# Fitting a minibinder to a 2'-5' RNA ligase

The binder covers a patch of the Bacillales 2'-5' RNA ligase where aromatic and aliphatic side chains lie among charged helices and polar loops.

Target: MQYFIGIVPSDEYKMKLIDFQHKWKNNLITNFVEPHITLKAQGGLTPDEEWLSRVRKVCNNFQPFQITLDKPMFFGEDILYLSANSHELYKLHKTIVREISPSNELIKQYFELDDFVPHMTLGKTNYGLTKIELIDMKDLAEQELSPYPTFDVKFVRVYQEVETNKYIKYIDIPLNGLN

Starting minibinder: SEEEDAEEAALLFRIAREQFARVYPGATDADFFQIVEEFLIEEAGGDAPPKNMIKVFRSILRLLFP

Backbone model:
Amino acid sequence: MQYFIGIVPSDEYKMKLIDFQHKWKNNLITNFVEPHITLKAQGGLTPDEEWLSRVRKVCNNFQPFQITLDKPMFFGEDILYLSANSHELYKLHKTIVREISPSNELIKQYFELDDFVPHMTLGKTNYGLTKIELIDMKDLAEQELSPYPTFDVKFVRVYQEVETNKYIKYIDIPLNGLN
Amino acid sequence: SEEEDAEEAALLFRIAREQFARVYPGATDADFFQIVEEFLIEEAGGDAPPKNMIKVFRSILRLLFP
């Protein structure tokens, strides 16, 4: 059983993303996880959940903030994503990683700290789409998903793995930086 | 250095293979090496071989995460 911590867009924009992803009947991504931005990857989030109280402490001292989504981009040829921009997102990521203190091997494995690139995945080749379909998806995303929103982050979402690579909401942790 | 890069590539190979086996528990090492070959074609460049392998294994790892 694994966990990760993510950030979700508004319910309205999340449904827009899901509807967009479903335009490709072979796109399996919604079978595995809802649209999200990964804040803290799986490394160090152990099954005993002892890290959970430490994450709550970090969030309790972190003010709500905004994220701006932006144009679709690729990791290589295999992953299409919306870019995500926020200085506070990087700061929160680093604070949580520091609090969890995963091994250097786990930090490298999960693209954390200096390797952190916040993003919202639209589709990828291991979830049923071809590279050509991802190129077509990028063009359509520029037409249908713009204007890209700025949205409020008032909580972070802990996701729990319920089947291999399938994650559902477990706990929402509020950001309460003024106390 | 080329030695440091080779050590990193070996570490990332082990990590990528372990993650692949977790995500696809019925898959074989041959299935993993087929994906490595596909990414080698994508990542073909002017870098020295250890750096190319680092790129390949990192790309595979990024693909395997949600």
């Amino acid at each position: 059983m694994q966990y990760f911590i993510g950030i979700v867009p508004s319910d309205e924009y999340k449904m827009k993303l899901i509807d967009f992803q479903h335009k490709w009947k072979n796109n399996l991504i919604t079978n595995f996880v809802e649209p999200h931005i990964t804040l803290k990857a799986q490394g160090g989030l152990t099954p005993d959940e002892e890290w959970l109280s430490r994450v709550r402490k970090v969030c309790n001292n972190f003010q709500p903030f905004q994220i701006t989504l932006d144009k679709p981009m690729f990791f290589g040829e295999d992953i299409l994503y919306l870019s995500a921009n926020s200085h506070e997102l990087y700061k929160l990521h680093k604070t949580i990683v520091r609090e969890i203190s995963p091994s250097n091997e786990l930090i490298k494995q999960y693209f954390e700290l200096d390797d952190f690139v916040p993003h919202m995945t639209l589709g990828k080749t291991n979830y049923g789409l071809t590279k050509i379909e991802l190129i077509d998806m990028k063009d359509l995303a520029e037409q249908e998903l713009s204007p890209y929103p700025t949205f409020d982050v008032k909580f972070v979402r802990v996701y729990q793995e319920v089947e291999t690579n399938k994650y559902i909401k477990y706990i929402d942790i509020p950001l309460n930086g003024l106390n | 250095s080329e030695e440091e890069d080779a050590e990193e590539a070996a570490l990332l190979f082990r990590i990528a293979r372990e993650q692949f086996a977790r995500v696809y528990p019925g898959a074989t090492d041959a299935d993993f090496f087929q994906i490595v070959e596909e990414f080698l074609i994508e990542e073909a460049g002017g870098d020295a071989p250890p750096k190319n392998m680092i790129k390949v294994f990192r790309s595979i790892l990024r693909l395997l995460f949600p």

Structures and outcomes here are model predictions, and experiments might disagree. Each candidate is compared with the reference, the best design so far. Edited residues belong to the binder, and the partners they touch belong to the target.

## R14->Q and R22->F

In helix 1, R14 forms a salt bridge with E105, while R22 pairs with E161 and hydrogen-bonds to Q2. How do these edits affect binding?

Prediction: Negatively, most likely. Q14 finds no steady partner and F22 only grazes the target. Losing both salt bridges probably explains the decline.

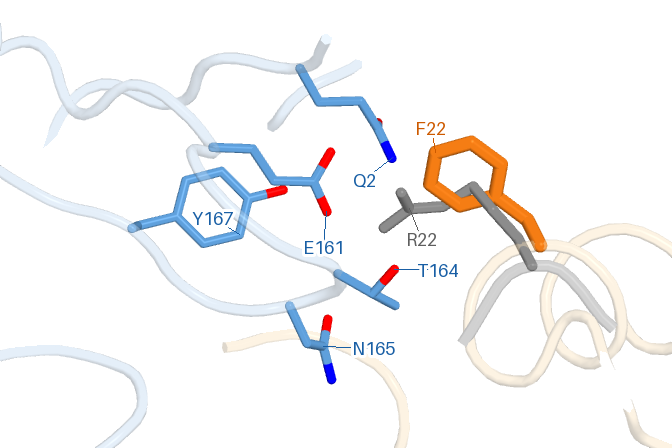
R22->F near target Q2 and E161, with the old side chain gray, the new orange and target residues blue. Only one of the repeated predictions is pictured each time, with dashes for its possible hydrogen bonds; the description keeps to bonds found in a majority of the models.

## L63->G and P66->I

L63, in helix 3, rests against I79, K124 and N126; terminal P66 touches F4 and Y167. Gain, loss, or wash?

Prediction: A gain, giving a new reference. G63 keeps a backbone hydrogen bond to N126, and I66 reaches I29, F32, V33, Y127 and Y167. That broader hydrophobic contact may help, though neither edit is tested alone.

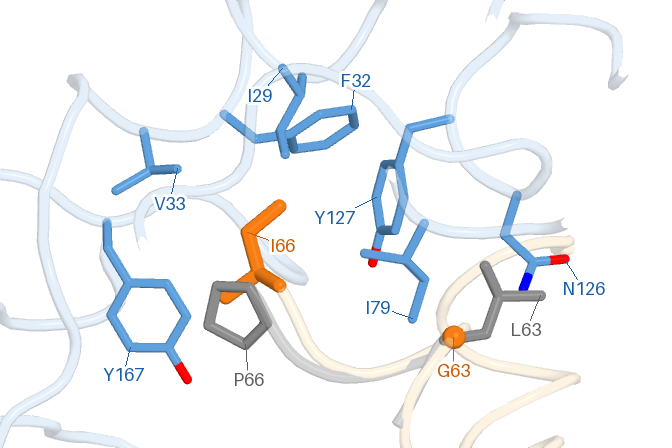
P66->I and L63->G with target V33, I79, N126 and Y167.

## L61->M and R62->T

In helix 3, L61 brushes Q109, while R62 lies against F75, I79 and F111. Which way does binding move?

Prediction: Sharply downward. No reliable binding arrangement emerges. Threonine may be too short to replace arginine's hydrocarbon stretch, but M61 could contribute.

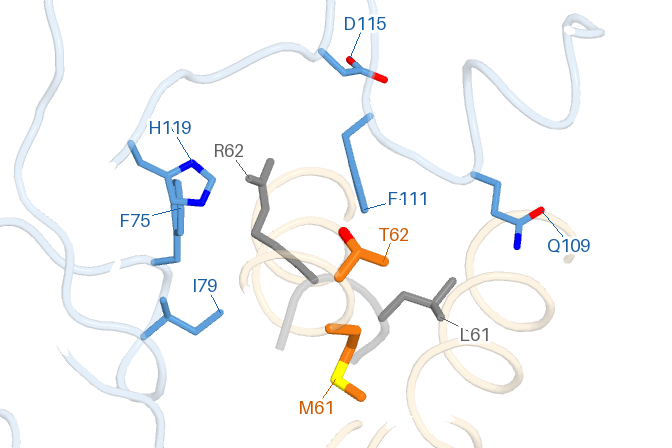
R62->T and L61->M with target F75, I79, Q109 and F111.

## E8->L and R62->K

E8, in helix 1, pairs with K108; R62 packs as before and bonds to K124 through the backbone. What is the impact?

Prediction: Probably negligible. L8 gives up the salt bridge, which seems dispensable. K62, also long and positive, preserves arginine's contacts.

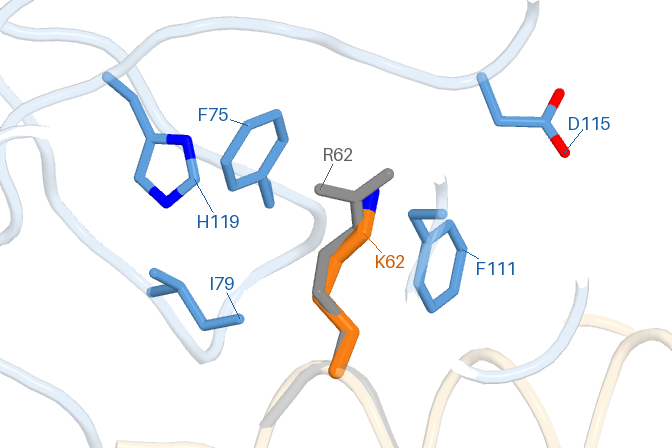
R62->K with target F75, I79 and F111.

## L11->Y and I66->M

L11, in helix 1, leans on E105, and I66 occupies the hydrophobic patch around V33. Better, worse, or level?

Prediction: Much worse. Y11 adds a hydrogen bond to Q109, but M66 moves over to F111 and H119. Leaving the V33 patch may be the cost.

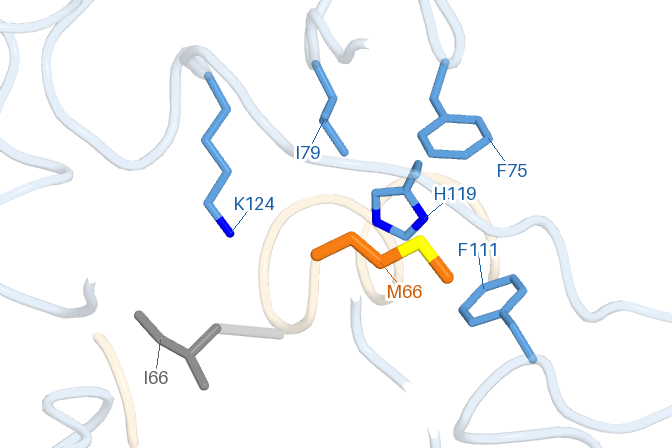
I66->M near target F111 and H119, with the old binder laid onto the new pose.

## L61->Q and R62->F

Again L61 grazes Q109, and R62 covers F75, I79 and F111. Does binding rise or fall?

Prediction: It falls steeply, and the binder has no dependable placement. A rigid ring may be a poor substitute for a flexible, positive chain, although Q61 could share the blame.

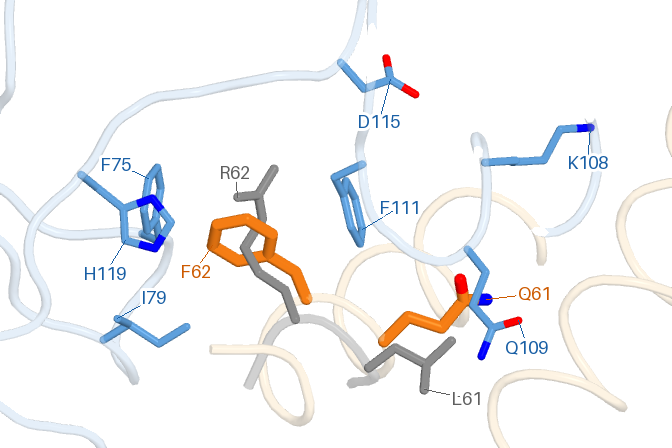
R62->F and L61->Q with target F75, Q109 and F111.

## R22->N and L64->I

R22 pairs with E161 and touches T164. L64, in helix 3, contacts N126 and bonds to Y127 through the backbone. What effect should we expect?

Prediction: Strongly negative, most likely. N22 loses the salt bridge, and I64 keeps the backbone bond but leaves N126. Shorter reach at 22 and beta-branching in a helix could both hurt.

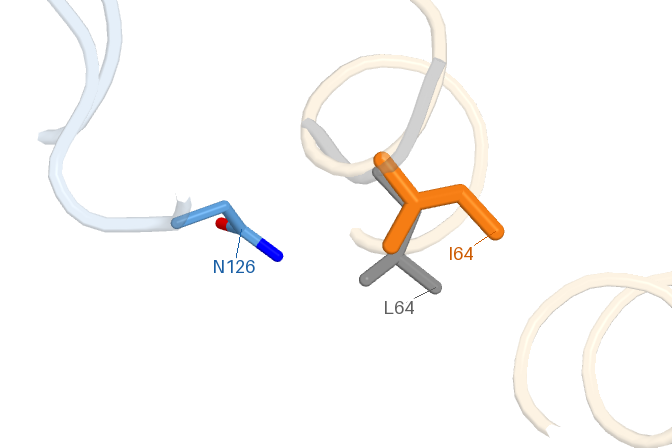
L64->I beside target N126.

## I15->S and Y24->Q

I15, in helix 1, touches Q109; Y24, in a loop, packs against and hydrogen-bonds to N126. Gain, loss, or wash?

Prediction: A wash. S15 still meets Q109, while Q24 hardly reaches N126. New contacts, including binder R22 bonding to target Q2, may compensate.

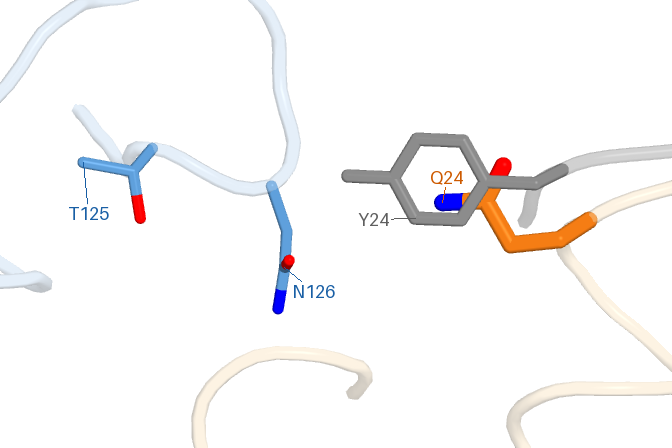
Y24->Q near target T125 and N126.

## Q19->V and R22->Y

Q19, in helix 1, skims N165, and R22 holds E161. In which direction does binding change?

Prediction: Neither, appreciably. V19 makes little contact, but Y22 hydrogen-bonds to Q2, E161 and the N165 backbone. A long hydrogen-bond donor can apparently stand in for arginine.

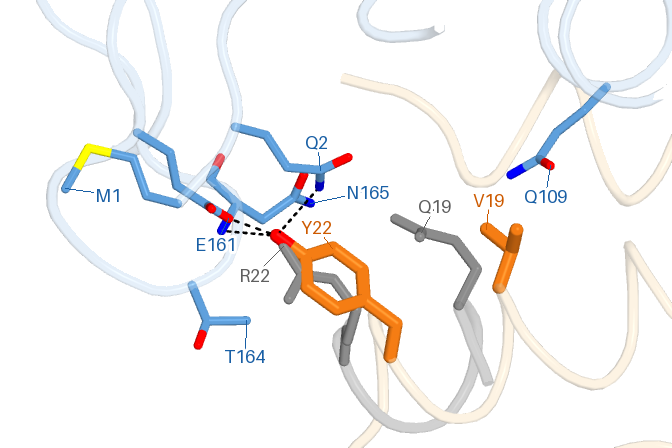
R22->Y and Q19->V with target Q2, Q109, E161 and N165.

## G63->L and F65->S

G63 bonds to N126 through the backbone. F65, in the tail, lies on Q109 and Y110, with a backbone bond to K124. How does binding respond?

Prediction: Favorably, most likely, and this becomes the reference. L63 regains I79, and S65 keeps the K124 bond. Binder Q19 now bonds to target Q109, and binder R14 recovers target E105. Removing the ring may let helix 1 settle closer, though the restored leucine could matter as much.

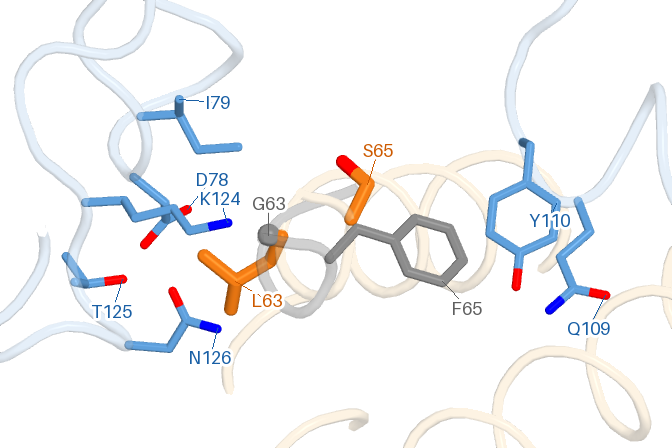
G63->L and F65->S with target I79, Q109, K124 and N126.

## I15->R and R22->K

I15 now rests on E105 and Q109, while R22 engages Q2 and E161. Better, worse, or level?

Prediction: Worse. R15 gains a salt bridge with E105, but K22 loses the one with E161. Lysine may lack the reach needed here, so charge alone seems insufficient.

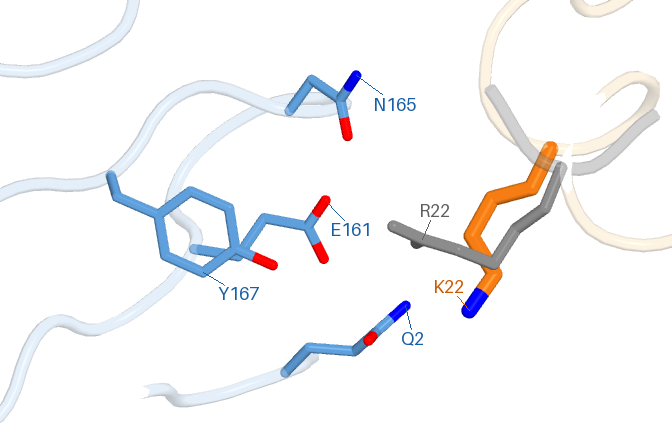
R22->K near target Q2 and E161.

## E42->N and I66->D

E42, in helix 2, pairs with K131 but sits near acidic E77 and D78. I66 touches F4, V33 and Y167. Up, down, or unchanged?

Prediction: Far down, with no trustworthy bound structure. Putting a charge against hydrophobic residues is a plausible cause, though the edits are not separated.

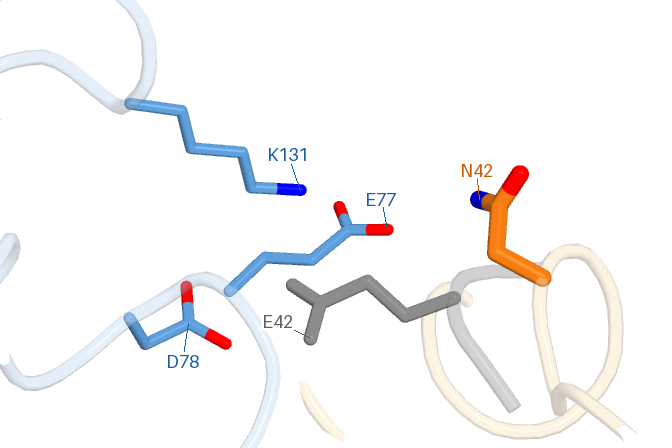
E42->N near target E77, D78 and K131, with the variant laid onto the earlier design's pose.

## A30->S and E42->A

A30, in helix 2, has no steady partner; E42 lies among E77, D78 and K131. What is the impact?

Prediction: Negligible, most likely. Neither new residue holds a contact. Losing attraction and repulsion together may cancel out, which also points toward D66 as the previous candidate's problem.

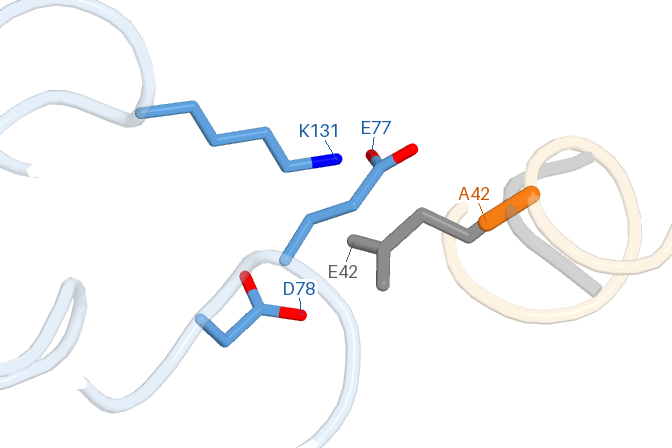
E42->A near target E77, D78 and K131.

## I15->Y and S65->D

I15 contacts E105 and Q109, and S65 makes its backbone bond to K124. Gain, loss, or wash?

Prediction: A loss. Y15 keeps its partners and D65 adds a bond to Q42, yet binder R14, Q19 and R22 each lose a polar contact. Tyrosine's bulk may displace helix 1.

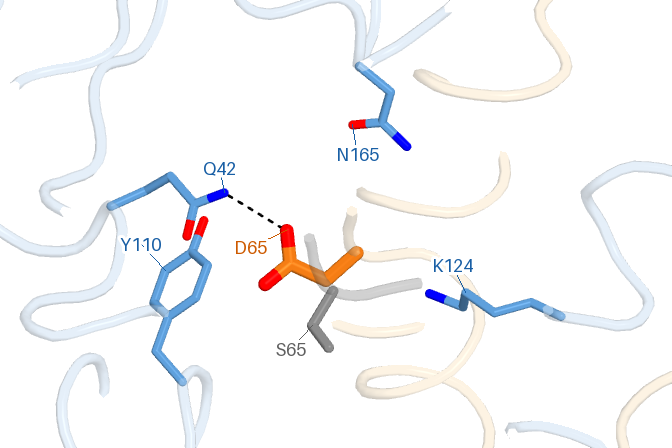
S65->D with target Q42 and K124.

## Q19->N and F39->W

Q19 hydrogen-bonds to Q109, and F39, in helix 2, rests on D78. Which way does binding go?

Prediction: Downward. N19 seems too short to keep the bond, and W39 finds no additional partner.

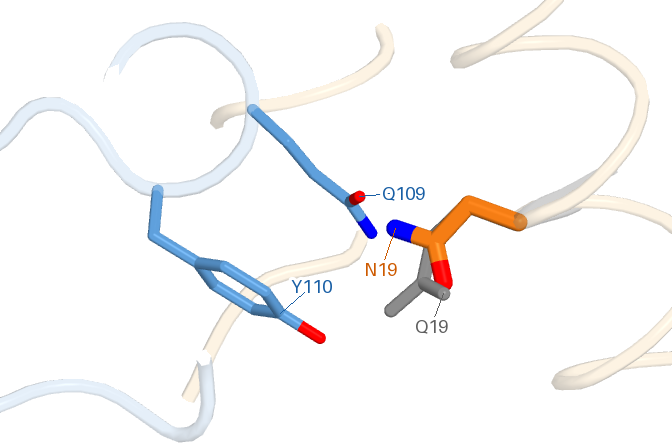
Q19->N near target Q109 and Y110.

## What this target wants

The best design comes from G63->L and F65->S. Its net edits are F65->S and P66->I, and it is predicted to bind far better than the start.

Final sequence: SEEEDAEEAALLFRIAREQFARVYPGATDADFFQIVEEFLIEEAGGDAPPKNMIKVFRSILRLLSI

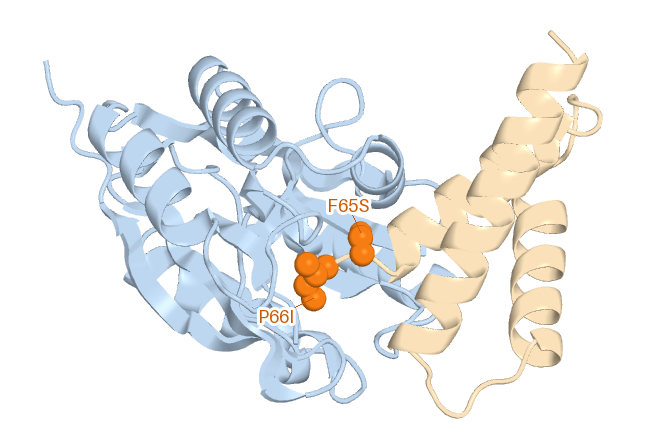
The final complex, target pale blue and binder pale orange, with side chains that differ from the start as orange spheres.

Because edits come in pairs, individual preferences remain inferences. The predictions favor a branched hydrophobic residue at binder 66 against target F4, V33 and Y167, and a long, positive one at 62 across target F75, I79 and F111. Leucine at 63 and small, neutral serine at 65 work together, with backbone bonds to target K124.

Along helix 1, they favor arginine at 14 for target E105, glutamine at 19 for target Q109, and arginine or tyrosine at 22 for target Q2 and E161. Binder positions 8, 30 and 42 appear tolerant.

The predictions argue against aspartate or methionine at 66, threonine or phenylalanine at 62, bulkier residues at 15, and side chains at 22 that lose hold of target E161.